Nanobody design against a cyclic nucleotide-binding domain-containing protein from Nocardioidaceae

Target sequence: MRRDRFAPDPETIARLKELSGLNDNDVQKVAELGRLVHLPDSWSLILETTPADAAYYILEGEVSVRRGGEEVATLGPGTFIGEAAIMNHSIRSAAVVTKTEVTALNFTPESGRELVAAVPSIGEAIAEADAERTADNAGE

Starting nanobody, numbered sequentially along the chain: QVQLQESGGGLVQAGGSLRLSCAASGSSIGIALMTWYRQAPGKQREWVATMLRTGRPYYASSVEGRFTLSRDNAKNTVYLQMNSLKPEDTAVYYCNLRKLFLQYWGQGTQVTVSS

The two are predicted to dock like this:
């Protein structure tokens, strides 16, 4: 969209850098490729058993990770939700619902692929984290 | 490589205080997002507090006003001061170091708050 070409908000840049630790150039690219969203509490970000079509990086607020209607975790700022949508296109295994007002960067599979291409270190980090998650799940 | 060692857990009466420590090696805490999570019986992992790279803390609403996060960059250690403890604070507390998508966990330290 044409509005997605505008320079990212300076406050979003600063917060992203503070949370992620990325250098200035990479932070700029992430902020340009993500869509800033402001969500009320009790909002469904991700529905269980749906195709993986969105990822979020939490800038402010708290979310509930739910499986079968049961809360299985809560997560705060600096966490990536639904990153598998960028890498492997699997079906969602959990729902994610906001517990507070949330500010986040939203990525589609397309903008996620562009992100990995533009910032290769993110792609490497996602692949390494995914390998660790798969290994942990294969235990016992 | 990156290792996290929690300490300071124990048994305490309700209304009491404990201070948890998380000592990191293999990575500087100053370039990472440092988070405390807890998991009580019933198997729910709960976000407790996050220390930003700037040193600014964020807290879950369930602990705000009672818990204080701090750090000592020279010792590469993050602290969680827990005051006015309640039985519902009983859990294993885990330290987490995050660099974007990569994260590392400690083994956890048990906190038990008796009524």
């Amino acid at each position: 969209m044409r509005r997605d070409r505008f320079a990212p908000d300076p406050e979003t840049i600063a917060r992203l850098k503070e949370l992620s630790g990325l250098n200035d150039n990479d932070v700029q690219k992430v902020a340009e490729l993500g869509r800033l969203v402001h969500l009320p509490d009790s909002w469904s970000l991700i529905l269980e058993t749906t195709p993986a079509d969105a990822a979020y990086y939490i800038l402010e607020g708290e979310v509930s990770v739910r499986r079968g209607g049961e809360e299985v975790a809560t997560l705060g700022p600096g966490t990536f939700i639904g990153e598998a949508a960028i890498m492997n296109h699997s079906i969602r295994s959990a729902a994610v619902v906001t517990k507070t007002e949330v500010t986040a960067l939203n990525f589609t599979p397309e903008s996620g692929r562009e992100l990995v291409a533009a910032v290769p270190s993110i792609g490497e980090a996602i692949a390494e984290a995914d390998a660790e998650r798969t290994a942990d799940n294969a235990g016992e | 490589q990156v290792q996290l060692q929690e300490s300071g857990g124990g048994l305490v009466q309700a209304g009491g205080s404990l201070r948890l420590s998380c000592a990191a090696s293999g990575s500087s805490i100053g370039i990472a997002l440092m988070t405390w999570y807890r998991q009580a019986p019933g198997k729910q992992r709960e976000w407790v507090a996050t220390m930003l790279r700037t040193g600014r803390p964020y807290y879950a609403s369930s602990v705000e006003g009672r818990f204080t996060l701090s750090r000592d960059n020279a010792k590469n250690t993050v602290y969680l001061q827990m005051n006015s403890l309640k039985p519902e604070d009983t859990a294993v507390y885990y330290c987490n170091l995050r660099k974007l998508f990569l994260q590392y966990w400690g083994q956890g330290t048990q906190v038990t708050v008796s009524s």

All structures and binding outcomes here are computer predictions, not measurements.

1. L102F ranks lower than the starting design. In the nanobody's CDR3, L102 rests against the target's A125 and E128, both in a helix. With phenylalanine there, the nanobody cannot be reliably placed on the target. The rigid ring may fit that surface poorly, but there are no new contacts to confirm this.

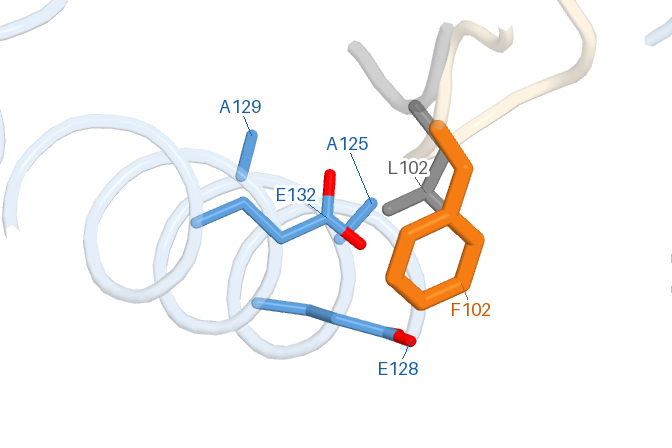
L102F is laid onto the earlier pose near target A125 and E128, with the old side chain gray, the new one orange and target residues blue. These views use one predicted model apiece and draw its polar contacts as dashes; a bond that most other predictions lack is treated as absent in the text.

2. R98Q gives a better predicted binder than the start. R98 in CDR3 only grazes the target's G78 and T79, whereas Q98 hydrogen-bonds to the G78 backbone. The shorter, neutral side chain seems better sized to reach it. This variant becomes the current lead.

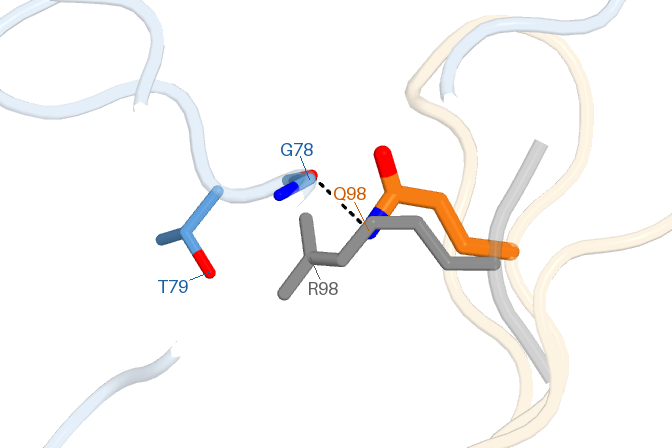
R98Q is shown beside target G78 and T79.

3. R53L scores far below the current lead. The arginine, in CDR2, lies against the target's E18 and G21, where a helix gives way to a loop, and the leucine variant has no dependable binding mode. Losing a long, positive side chain next to an acidic residue could contribute.

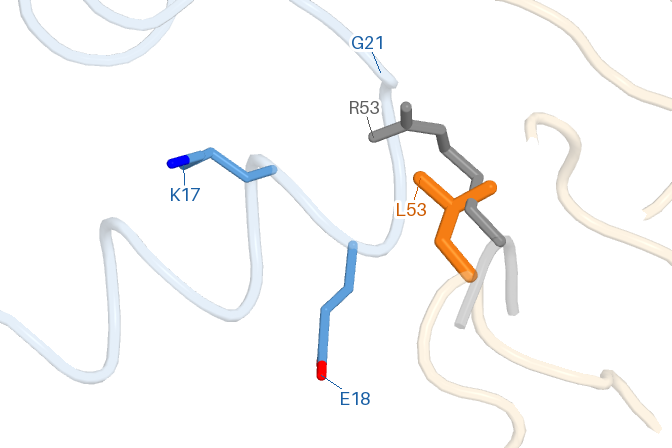
R53L is shown with target K17, E18 and G21.

4. The predicted effect of T50M/R53D/L100R/F101H is strongly negative. In the current lead, CDR2's T50 just brushes target P77 and R53 meets E18 and G21. In CDR3, L100 contacts G21 and L22, while F101 sits among Y57, F80, I122 and A125. The variant's placement is uncertain. An acid near E18 and polar groups in a hydrophobic patch are both plausible liabilities, but the four edits cannot be separated.

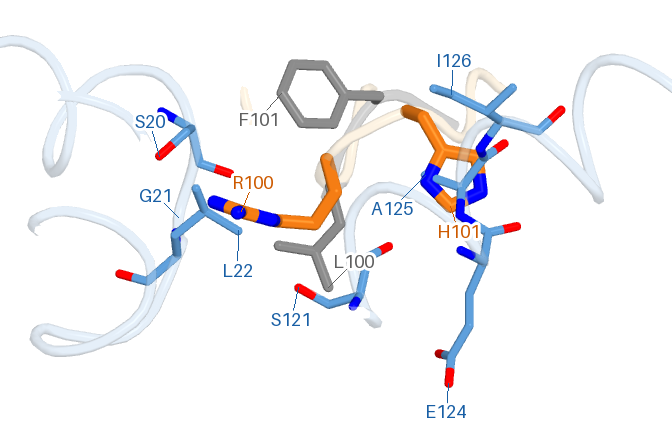
F101H and L100R are laid onto the earlier pose near target G21, L22, A125 and I126.

5. R53Q/L100M/F101Y/L102K also ranks far lower than the current lead. It replaces R53 and the three CDR3 residues that cover the target's L22, Y57, F80, I122 and A125, and no trustworthy complex emerges. Methionine and tyrosine look conservative, yet one adds flexibility and the other a hydroxyl that is costly to bury. Any of the four edits could be responsible.

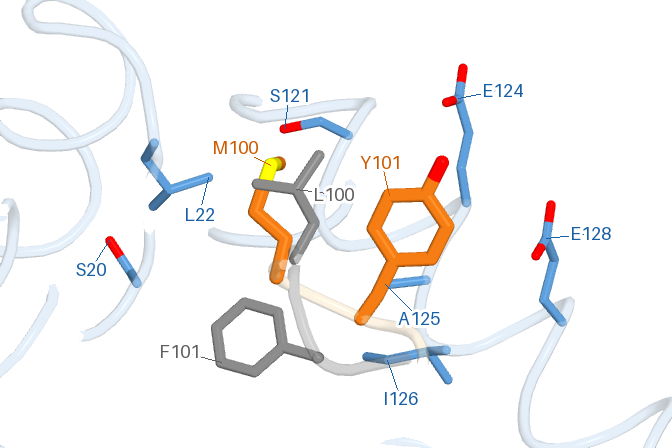
F101Y and L100M are laid onto the earlier pose near target L22, S121, A125 and I126.

6. T54S scores above the current lead. T54 in CDR2 touches the target's E18 and hydrogen-bonds to it. Serine keeps that bond and gains a second one involving backbone, perhaps because dropping the methyl group lets the loop settle more favorably. The current lead is now R98Q/T54S.

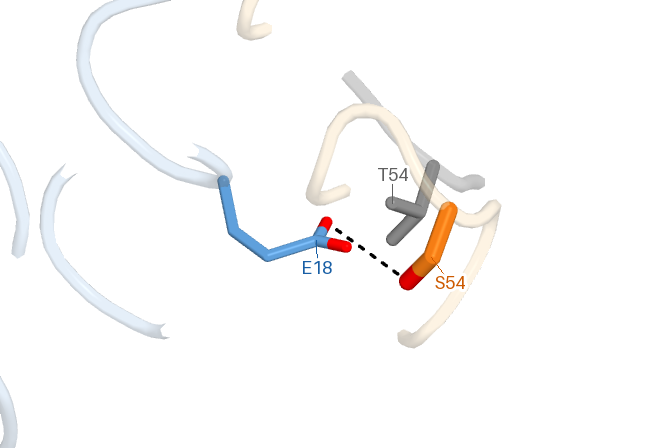
T54S is shown next to target E18.

7. R53M/K99N/L100I/L102V is a poorer predicted binder than the current lead. M53 still touches the target's E18 and G21 but lacks arginine's hydrogen bonds to E18 and the K17 backbone. N99, like K99, makes only glancing contact. I100 keeps the main-chain bond to target S20 but loses G21, L22 and a hydrogen bond to S121, and V102 falls away from E124 and A125. The interface thins in both loops, so no single edit can be blamed.

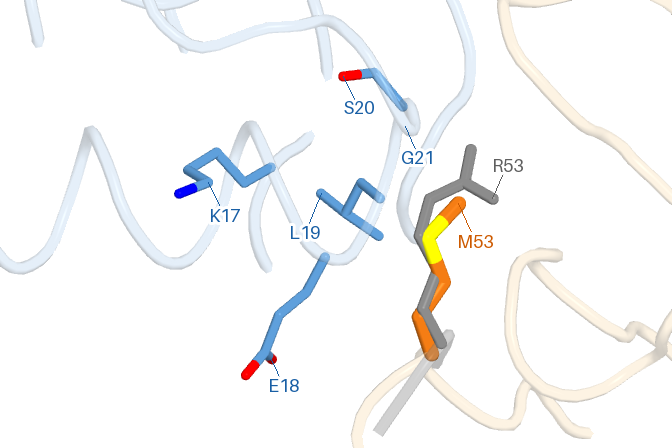
R53M is shown with target K17, E18 and G21.

8. R53I on its own has a large negative predicted effect. Isoleucine stays against the target's E18 and makes a main-chain hydrogen bond with it, but the bond to K17 goes, and both this residue and the nanobody's L100 lose touch with G21. In this setting, a short, branched side chain apparently cannot replace arginine's reach.

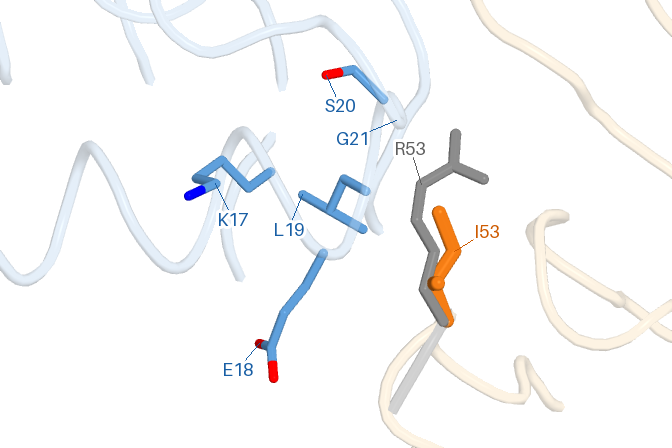
R53I is shown alongside target K17, E18 and G21.

9. With L100F, the design ranks far lower than the current lead. L100 fits against the target's G21 and L22 and makes backbone hydrogen bonds with S20 and S121. The phenylalanine variant finds no convincing position on the target. A residue held this close probably has little room for a ring.

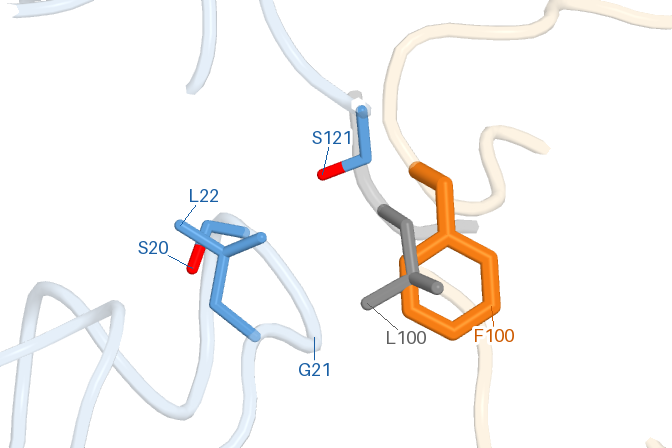
L100F is shown with target S20, G21, L22 and S121.

10. L52I scores below the current lead. L52 in CDR2 spans the target's E18 and L19, while isoleucine reaches only E18, and the nanobody's S54 loses a hydrogen bond to E18 as well. Moving the branch closer to the backbone may disturb how the loop sits on the helix.

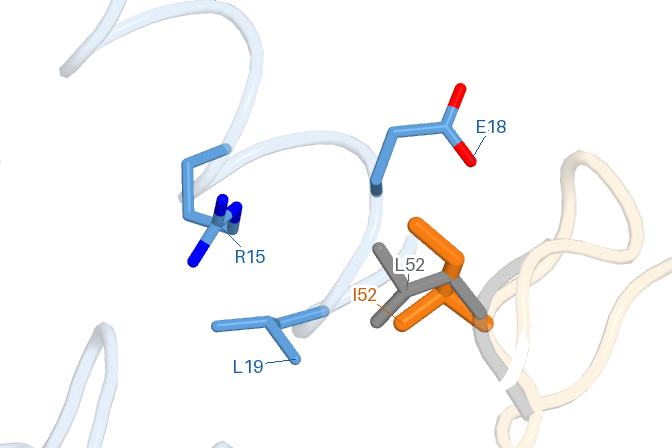
L52I is shown near target R15, E18 and L19.

11. L52Y makes a much poorer predicted binder than the current lead. Tyrosine keeps the target's E18 and L19, extends to R15 and P77, and hydrogen-bonds to the L59 backbone. The nanobody's R53 gains a bond to the L19 backbone and S54 leans on E18, while its Y58 loses a bond to R15. These mostly added contacts do not explain the drop, though the bulky ring may strain the fit.

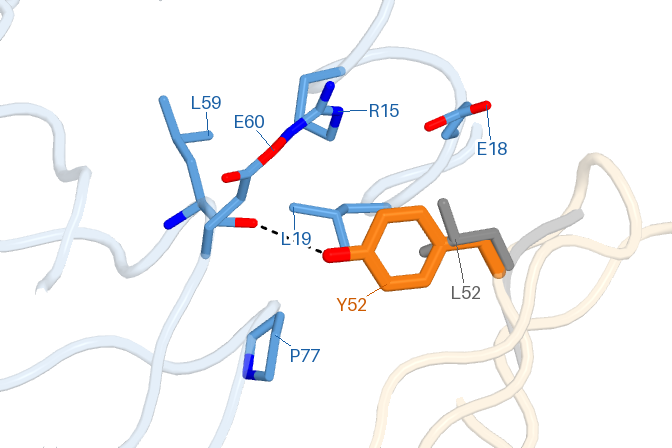
L52Y is shown among target R15, E18, L19, L59 and P77.

12. L33I ranks far lower than the current lead. L33 in CDR1 makes a hydrophobic contact with the target's L19, and with isoleucine the binding arrangement becomes uncertain. Since the two side chains are isomers, shape is the likely issue.

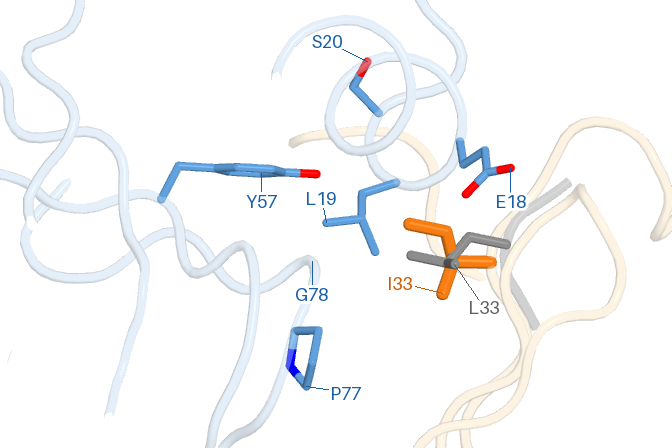
L33I is shown near target L19, P77 and G78.

13. The predicted effect of A32S/L52A/R53I/L102R is positive. Position 32 in CDR1 has no lasting contact before or after. A52 keeps the target's E18 but gives up L19, and I53 holds E18 through side-chain contact and a main-chain bond while losing K17 and G21. R102 trades contact with E124 and A125 for a salt bridge to E128. The nanobody's S54 now rests on E18, and L100 loses its bond to S20. R53I alone was strongly unfavorable, so its companions change the picture. The salt bridge may compensate, or alanine may make room for isoleucine, but neither is tested separately. All four edits carry forward into the current lead.

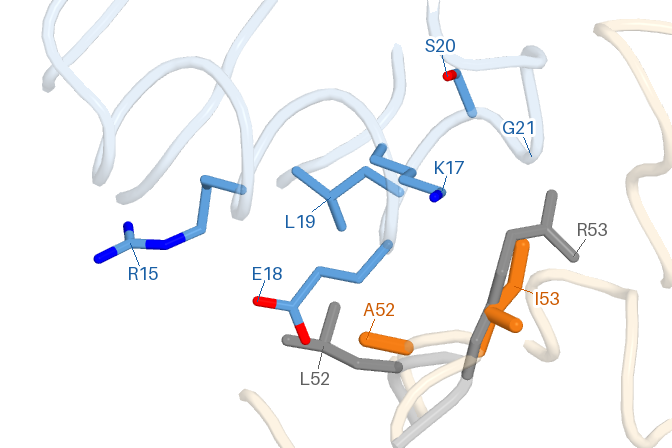
R53I and L52A are shown with target K17, E18, L19 and G21.

14. Y58Q scores about level with the current lead. Y58 in CDR2 lies on the target's P77. Glutamine keeps that contact, adds E60, and hydrogen-bonds to the backbones of L59 and G61. The nanobody's S61 gains a bond to target E62 and F101 picks up A125, but the salt bridge from R102 to E128 disappears. Gains and losses may cancel, and Y58 stays.

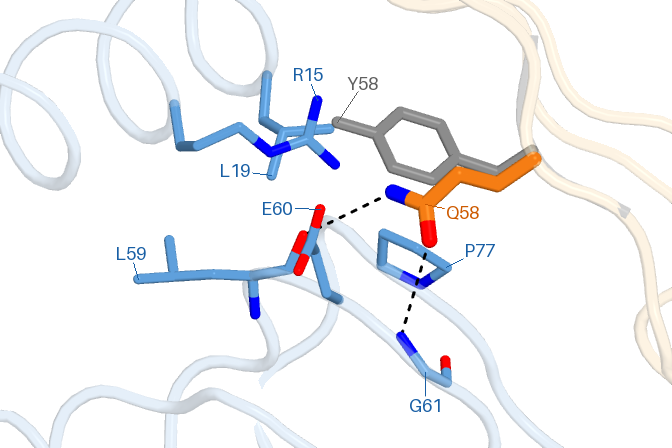
Y58Q is shown near target L59, E60, G61 and P77.

15. L33G scores far below the current lead. Without a side chain, position 33 loses the target's L19, and a new contact between the nanobody's Y58 and target R15 does not make up for it. Together with L33I, this suggests that the spot needs both leucine's bulk and its shape.

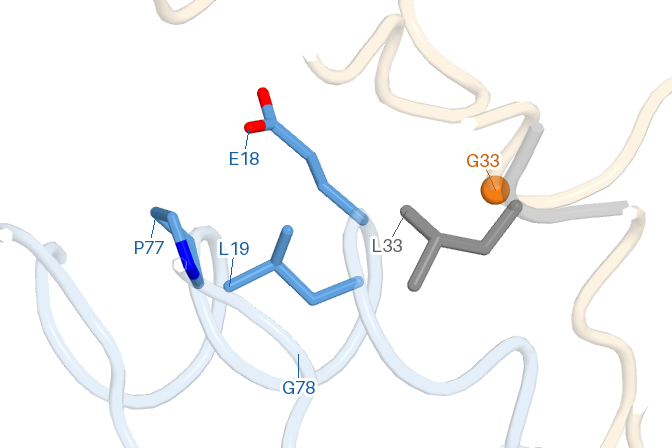
L33G is shown near target E18, L19, P77 and G78.

The best design is variant 13, which carries A32S/L52A/R53I/T54S/R98Q/L102R. It ranks far higher than the start, and its interface is predicted with confidence.

Final sequence: QVQLQESGGGLVQAGGSLRLSCAASGSSIGISLMTWYRQAPGKQREWVATMAISGRPYYASSVEGRFTLSRDNAKNTVYLQMNSLKPEDTAVYYCNLQKLFRQYWGQGTQVTVSS

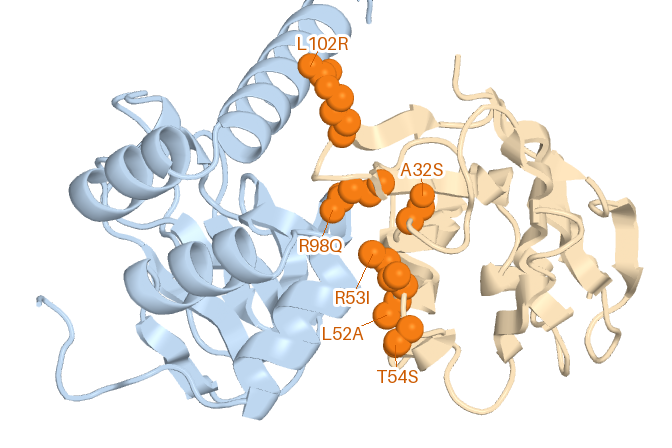
The final complex is shown with the target pale blue, the nanobody pale orange and side chains that differ from the start as orange spheres.

For this target, the predictions favor leucine at nanobody positions 33 and 100, against target L19 and L22 respectively. F101 fills the largely hydrophobic patch of L22, Y57, F80 and I122, although it was never changed alone. The framework, left unedited, adds main-chain hydrogen bonds from Q44, R45 and W47 to the target strand at V72 and T74, with W47 also covering L75 through P77.

Around this core, the predictions favor well-placed polar groups: glutamine at 98 for the target's G78 backbone and serine at 54 for E18. Arginine at 102, paired with E128, and alanine and isoleucine at 52 and 53 are supported only as a set with S32. Position 58 accepts tyrosine or glutamine. They argue against aromatic rings at 52, 100 and 102, isoleucine at 33 or 52, glycine at 33, and replacing R53 with leucine or isoleucine on its own.